Student: How does a small helical protein grip a surface where exposed aromatic rings lie among charged side chains? That is the problem posed by this site on an Lcl C-terminal domain-containing protein from Alphaproteobacteria.

The target sequence is: MRPFKLKNNFIHKLQKKKYYLIIIILLNISTNNLNANNYLYEKDHLILDLKNNIYWLRCSVGQIWNNGSCSGKAVKLNMKQVQQAKKIAKKDLGGNWRLPTRKELESIVCKKCNIPKINDIYFPNTPYEPFWTGDKNGWSKRFYWSVNFFTGHTFGRFTPEIPNFVRFVKEK

The starting minibinder, 75 residues long, is: MTEDEKKAEELIEEAEEILEEAKELHKNGELTDDMVQATYQKNHKLMKELIKLGGAEEVEELADENEELYDEIDS

A model of the two together, with the target as the first chain:
Amino acid sequence: MRPFKLKNNFIHKLQKKKYYLIIIILLNISTNNLNANNYLYEKDHLILDLKNNIYWLRCSVGQIWNNGSCSGKAVKLNMKQVQQAKKIAKKDLGGNWRLPTRKELESIVCKKCNIPKINDIYFPNTPYEPFWTGDKNGWSKRFYWSVNFFTGHTFGRFTPEIPNFVRFVKEK
Amino acid sequence: MTEDEKKAEELIEEAEEILEEAKELHKNGELTDDMVQATYQKNHKLMKELIKLGGAEEVEELADENEELYDEIDS
């Protein structure tokens, strides 16, 4: 497999931005090292998160926990459908499930991981697409924040009608 | 230049053009919420295609450039 030859020419054009971005990335790496200690523990179909004091479902909504992994296809839900999925999760799994906050969902981003930008041992077969948070955008309350595990970045401009992937949490 | 390298260069150029157009529309006060959504979705699709061609570092740089725009819009 040949190395990316285009890479040399493109890199020269972006070198100024690259140095600035490298400084920002290095600062985030220090934060990510603290999160790499992570305090996450496998509990069958759940991850216990002692830092955030919550349980995560290991599978994205629409998948099934099977043989130590998440099988099937995750589904995208708009916010109305999220409410129905919460009821189904309560019926099927017990407990009171909710969308994570922006801060909670950001805390399981793995910037150094291959795509998807998440620890795939803890969260197998995660779609590399945007996931809903329950936090509204402070600039306009009709928008909600999301986290995209393709990039590890947030996006704050989805309206509740847009379907996005979902990973539920419950309080410890 | 291989066909994959040529395709990757085209994807990068298209992603940069979309981003620059969105920046210009924002500067002029013409970037609507629908346009922000379209910009996000189109660049996400292009970056996914670029990954298939081995452009992971280029995707990270493009994603960071896009994040700068979205932060500016929300400022």

Tutor: It has to cover the rings while giving nearby polar groups a partner or access to water. At the start, binder helices 2 and 3 lie across the target's Phe150 and Phe155, with salt bridges around them. All structures and outcomes here come from computational prediction, not measurement. Each variant is compared with the parent, the best design up to that point.

Student: What happens with Tyr40 to Gln, in binder helix 2?

Tutor: It is expected to reduce affinity sharply. The tyrosine rests against the target's Pro130, Phe155 and Phe158 and hydrogen bonds to Asn148. With glutamine, the binder cannot be placed reliably. Glutamine can still form hydrogen bonds, so the missing ring is a plausible cause.

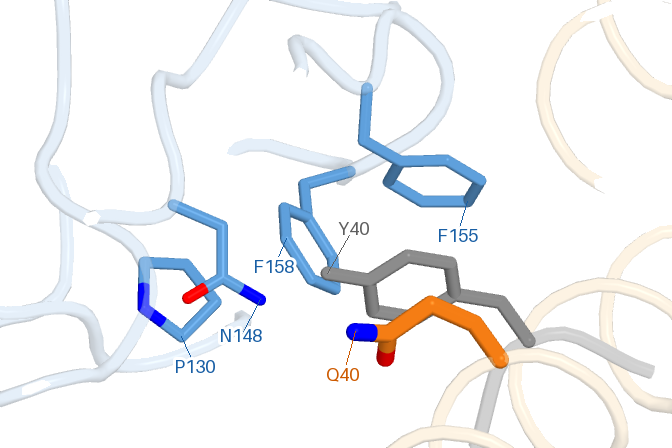
Tyr40 to Gln, with the old side chain in gray, the new one in orange, and target residues Pro130, Asn148, Phe155 and Phe158 in blue. The close-ups each come from a single predicted structure, whose polar contacts are dashed; some don't hold up in repeat predictions, and the text doesn't count them.

Student: And Glu9 to Asp, in helix 1?

Tutor: Predicted affinity is about the same. The binder shifts on the target, but neither acid makes a lasting contact, so shortening the side chain seems to offer nothing.

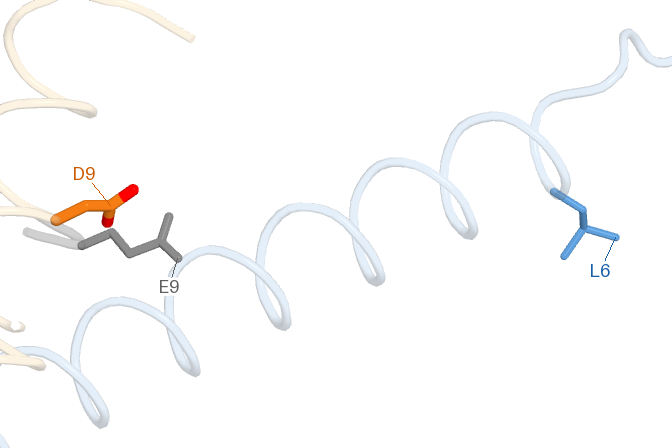
Glu9 to Asp, shown with the target's Leu6.

Student: What about Glu65 to Gln, in helix 3?

Tutor: This variant ties with the parent in silico. Neither side chain engages the target consistently. The binder's His44 picks up a hydrogen bond to the target's Asn148, without evident benefit.

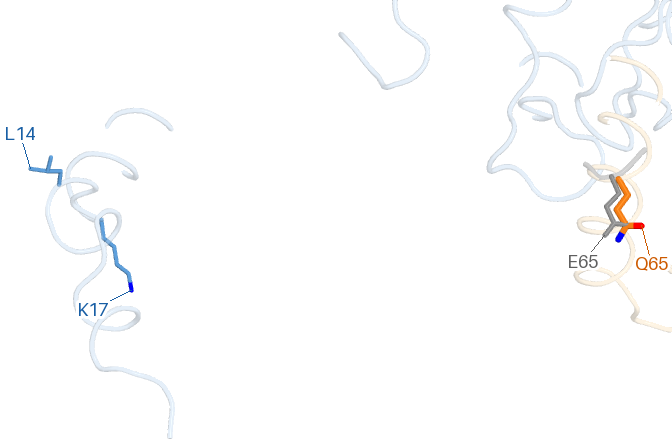
Glu65 to Gln, with target residues Leu14 and Lys17.

Student: How does Glu58 to Asn fare, in the same helix?

Tutor: Affinity is expected to hold steady. Glutamate leans on the target's Phe10, whereas asparagine has no regular partner and the binder repositions. That contact appears dispensable.

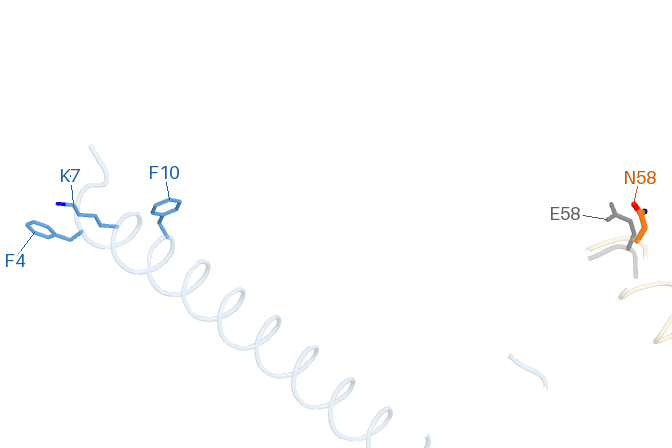
Glu58 to Asn, with the target's Phe4, Lys7 and Phe10.

Student: And Glu61 to Val, a turn farther along?

Tutor: It makes little difference in silico. Glutamate only grazes the target's Phe10, and valine only grazes its Lys18. A nonpolar side chain probably earns little when so little of it meets the target. The backbone hydrogen bond from the binder's Asp74 to the target's Trp139 also disappears.

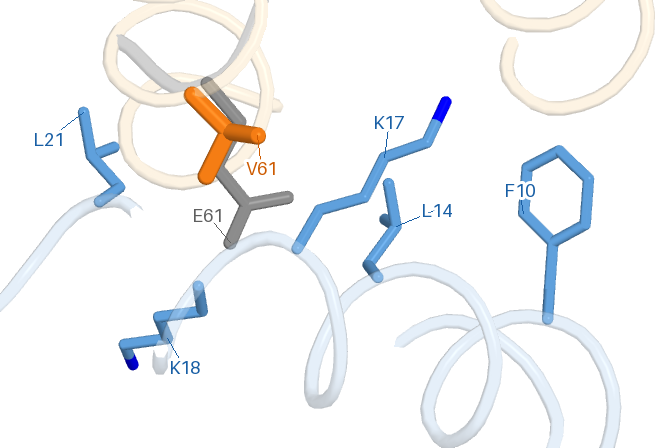
Glu61 to Val, with target residues including Phe10, Leu14 and Lys18.

Student: What does Glu60 to Asp do, also in helix 3?

Tutor: It leaves predicted affinity essentially unchanged. Both acids form a salt bridge with the target's Lys117, although the binder sits differently. The pairing seems to tolerate either length.

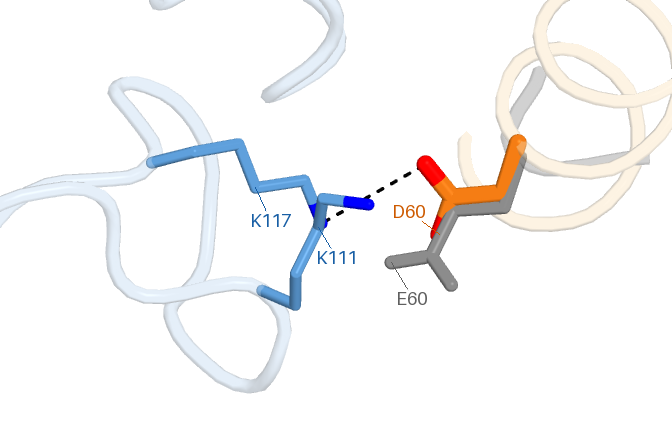
Glu60 to Asp, with the target's Lys111 and Lys117.

Student: What about Tyr70 to Val, later in that helix?

Tutor: The variant performs much like the parent in silico. Valine still touches the target's Phe155, and the binder resettles. Its Gln37 moves a hydrogen bond from the backbone of target Arg157 to that of Thr159, its Gln41 meets target Phe158, and its His44 bonds to target Asn148. Meanwhile, binder Asp64 and Asp74 lose their hydrogen bonds to target His153 and Trp139, respectively. The gains and losses may cancel.

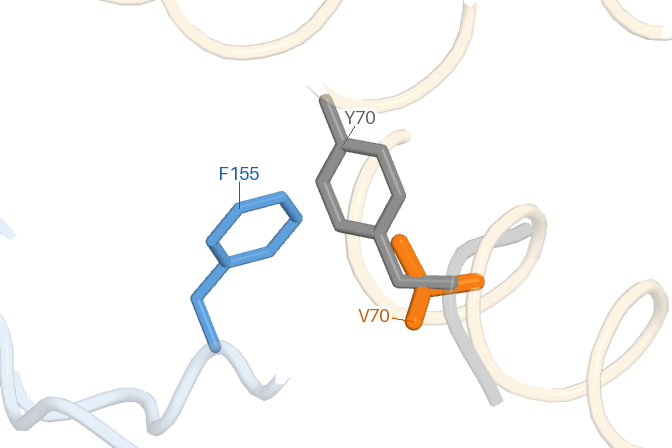
Tyr70 to Val, with the target's Phe155.

Student: And Asp74 to Trp, near the end of helix 3?

Tutor: That swap is expected to reduce affinity. Aspartate forms a salt bridge with the target's Arg157, and its backbone hydrogen bonds to Trp139. The tryptophan variant has no dependable modelled arrangement, so the cost could come from lost charge, added bulk or both.

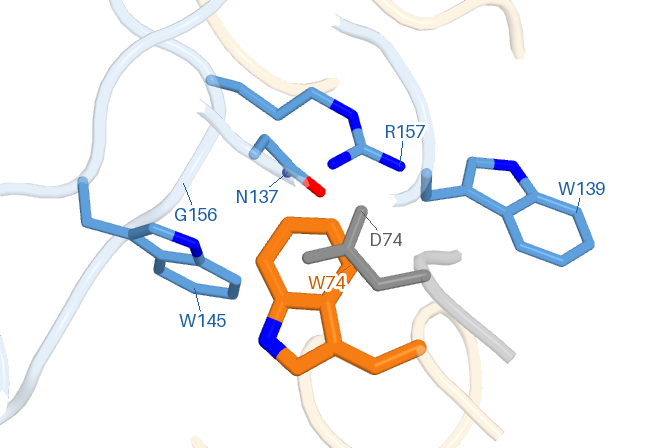
Asp74 to Trp, with target residues including Asn137, Trp139, Trp145 and Arg157.

Student: How about Ala63 to Lys, in the middle of helix 3?

Tutor: It underperforms badly in silico. Alanine's methyl group sits against the target's Thr151, and with lysine no convincing complex emerges. The surfaces probably approach too closely here to admit a long, charged side chain.

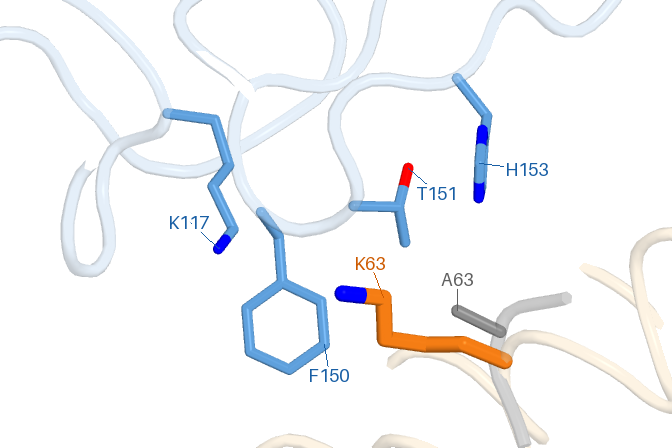
Ala63 to Lys, with the target's Lys117, Phe150, Thr151 and His153.

Student: Back in helix 2, what does Tyr40 to Ile do?

Tutor: A large drop in affinity is predicted, and the binder's placement is again uncertain. Isoleucine is hydrophobic, but it lacks both the flat ring that meets the target's Pro130, Phe155 and Phe158 and a hydroxyl to offer Asn148. Since glutamine also fares poorly, neither polarity nor greasiness alone seems sufficient. The starting design remains the parent.

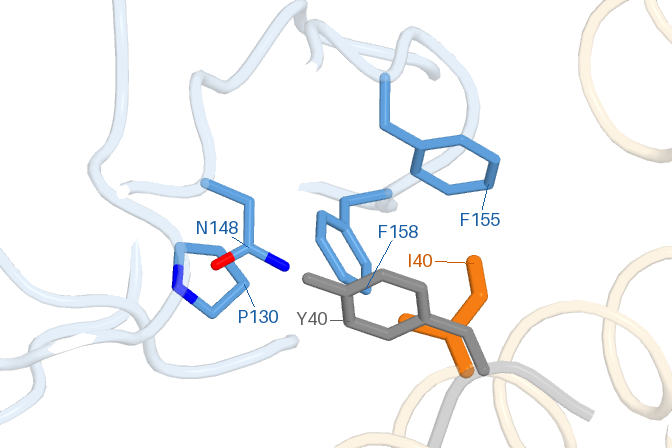
Tyr40 to Ile, with the target's Pro130, Asn148, Phe155 and Phe158.

Student: And Glu9 to Leu, in helix 1?

Tutor: This swap is expected to enhance affinity. Where glutamate has no stable partner, leucine lies against the target's Phe10, which the binder's Ile12 also touches. Aspartate is neutral in effect at this position, which suggests that the gain comes from offering the ring a nonpolar surface. The Leu9 variant becomes the parent.

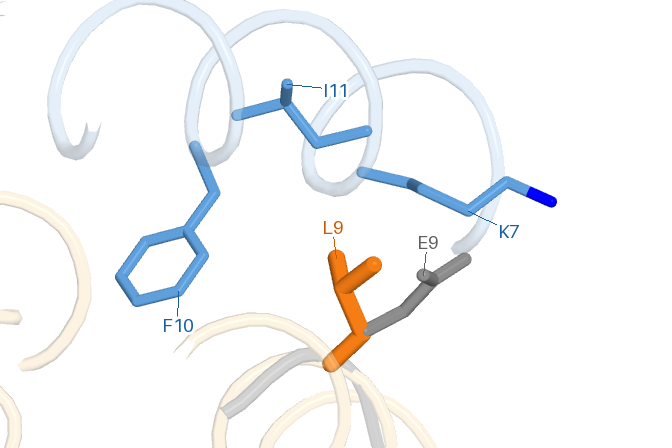
Glu9 to Leu, with the old binder superimposed on the new pose and the target's Lys7, Phe10 and Ile11 drawn.

Student: What about Glu67 to Gln, in helix 3?

Tutor: It outperforms the parent in silico. Glutamate both touches and hydrogen bonds to the target's His153. Glutamine stays against that ring but bonds to the backbone of Thr154. An amide can donate a hydrogen bond, as a carboxylate cannot, which may suit this strand. Elsewhere, binder Asp74 gains packing against target Trp145, while binder Tyr40 and His44 lose theirs against target Pro130 and Glu129, respectively. Gln67 is carried forward with Leu9.

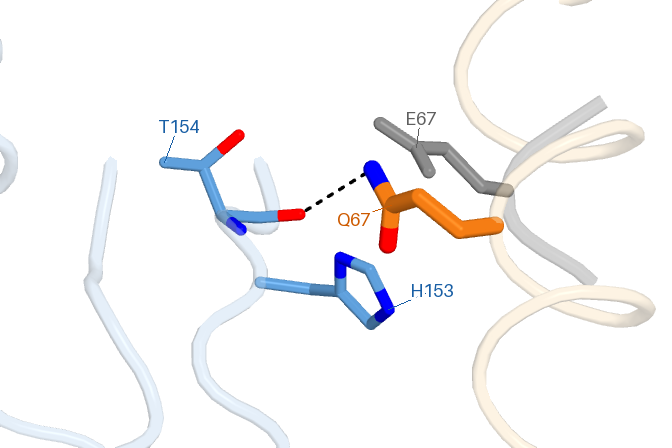
Glu67 to Gln, with the target's His153 and Thr154.

Student: How does Glu16 to Ile fare, in helix 1?

Tutor: No appreciable change in affinity is expected. The position trades contact with the target's Leu6 for contact with Pro3. Binder Met1 and Glu58 now reach target Leu14 and Leu6, and binder Glu57 forms a salt bridge with target Lys13. The contacts don't explain why these additions bring no gain, and the parent stays.

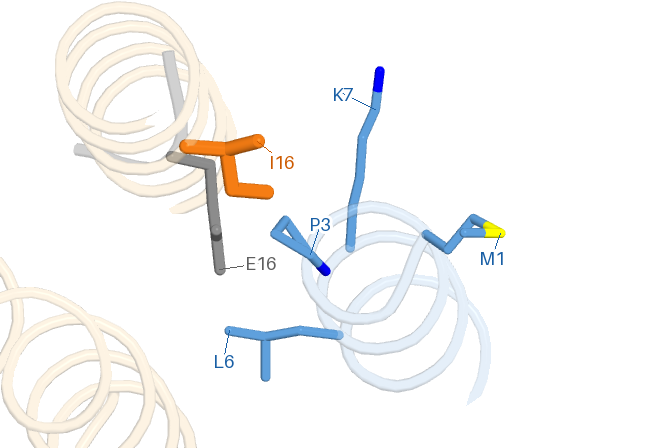
Glu16 to Ile, with the target's Met1, Pro3, Leu6 and Lys7.

Student: And Glu57 to Ile, early in helix 3?

Tutor: The two designs are about level in silico. Glutamate merely brushes the target's Tyr20, and isoleucine finds nothing steady to rest on. The binder's His44 regains its packing against the target's Glu129, but the swap is not kept.

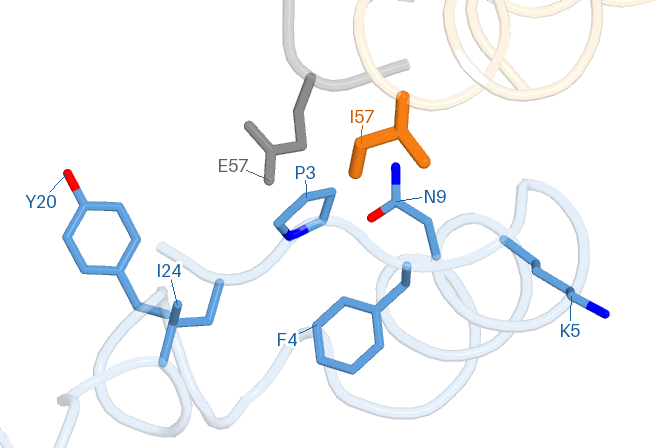
Glu57 to Ile, with target residues including Phe4, Tyr20 and Ile24.

Student: What does Ile51 to Phe do, in helix 2?

Tutor: It is expected to enhance affinity greatly. Isoleucine contacts the target's Ile115 and Phe150. Phenylalanine keeps those partners and also reaches Tyr128, so its broader ring probably covers this hydrophobic patch more fully. Phe51 joins the parent.

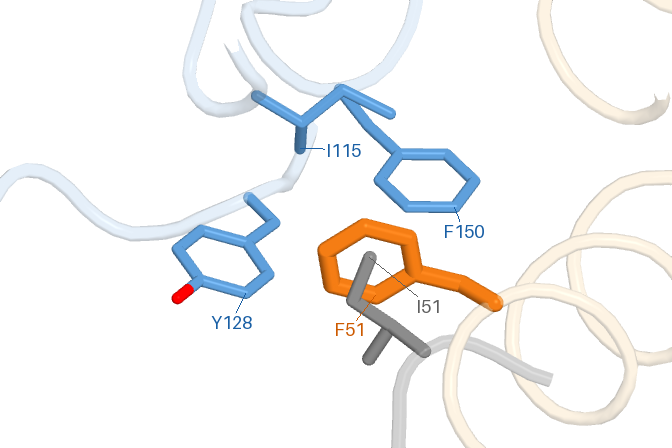
Ile51 to Phe, with the target's Ile115, Tyr128 and Phe150.

Student: And Ile73 to Val, near the end of helix 3?

Tutor: Predicted affinity scarcely moves. Isoleucine has only glancing contact with the target's Trp139 and Arg157 in this parent, while valine hydrogen bonds to Arg157 through its own backbone, which needs no particular side chain. Binder Lys48 and Glu58 also settle against target Tyr128 and Lys13, to no clear advantage. Ile73 stays.

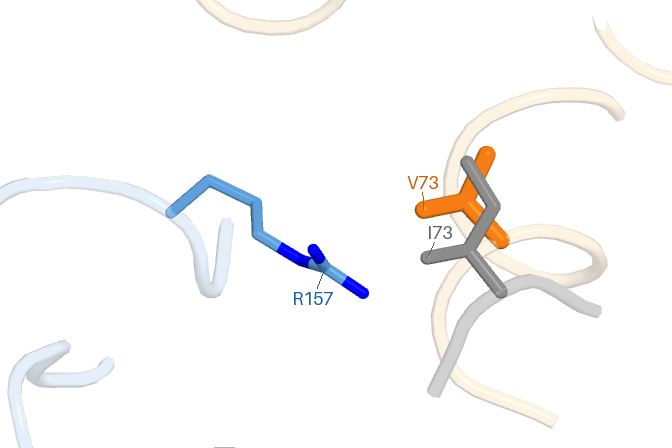
Ile73 to Val, with the target's Arg157.

Student: Which design ranks highest overall?

Tutor: The one combining Glu9 to Leu, Glu67 to Gln and Ile51 to Phe. It outperforms the start by a wide margin in silico, and its interface is predicted with confidence.

Its sequence is: MTEDEKKALELIEEAEEILEEAKELHKNGELTDDMVQATYQKNHKLMKELFKLGGAEEVEELADENQELYDEIDS

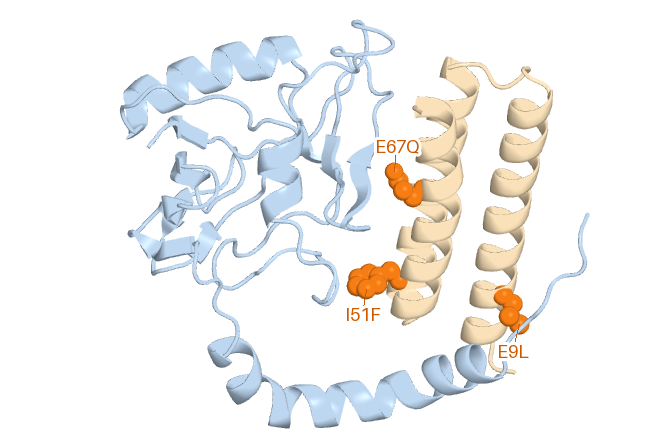
The whole final complex, with the target in pale blue, the binder in pale orange and the side chains that differ from the start as orange spheres.

Student: So what does this target want from a binder?

Tutor: The predictions favor aromatic side chains on helix 2: Tyr40 against the target's Phe155 and Phe158, with a hydrogen bond to Asn148, and Phe51 against the target's Ile115, Tyr128 and Phe150. They also favor a nonpolar Leu9 beside target Phe10, a neutral amide at position 67 for the backbone of target Thr154, and a small residue like Ala63 opposite target Thr151.

Around that core, the modelled binder pairs its acids with target bases: Asp74 with Arg157, either acid at position 60 with Lys117, and Asp33 with Arg142 and Arg157. Binder Lys48 pairs with target Glu129, and binder Met47 and Val59 help cover target Phe150, although no swap tests these residues or Asp33.

The predictions argue against replacing Tyr40 with glutamine or isoleucine, putting lysine at position 63, or trading Asp74 for tryptophan. They are indifferent to the hydrophobic swaps at positions 16, 57 and 61, and favor added nonpolar surface where it lies steadily against the target's rings.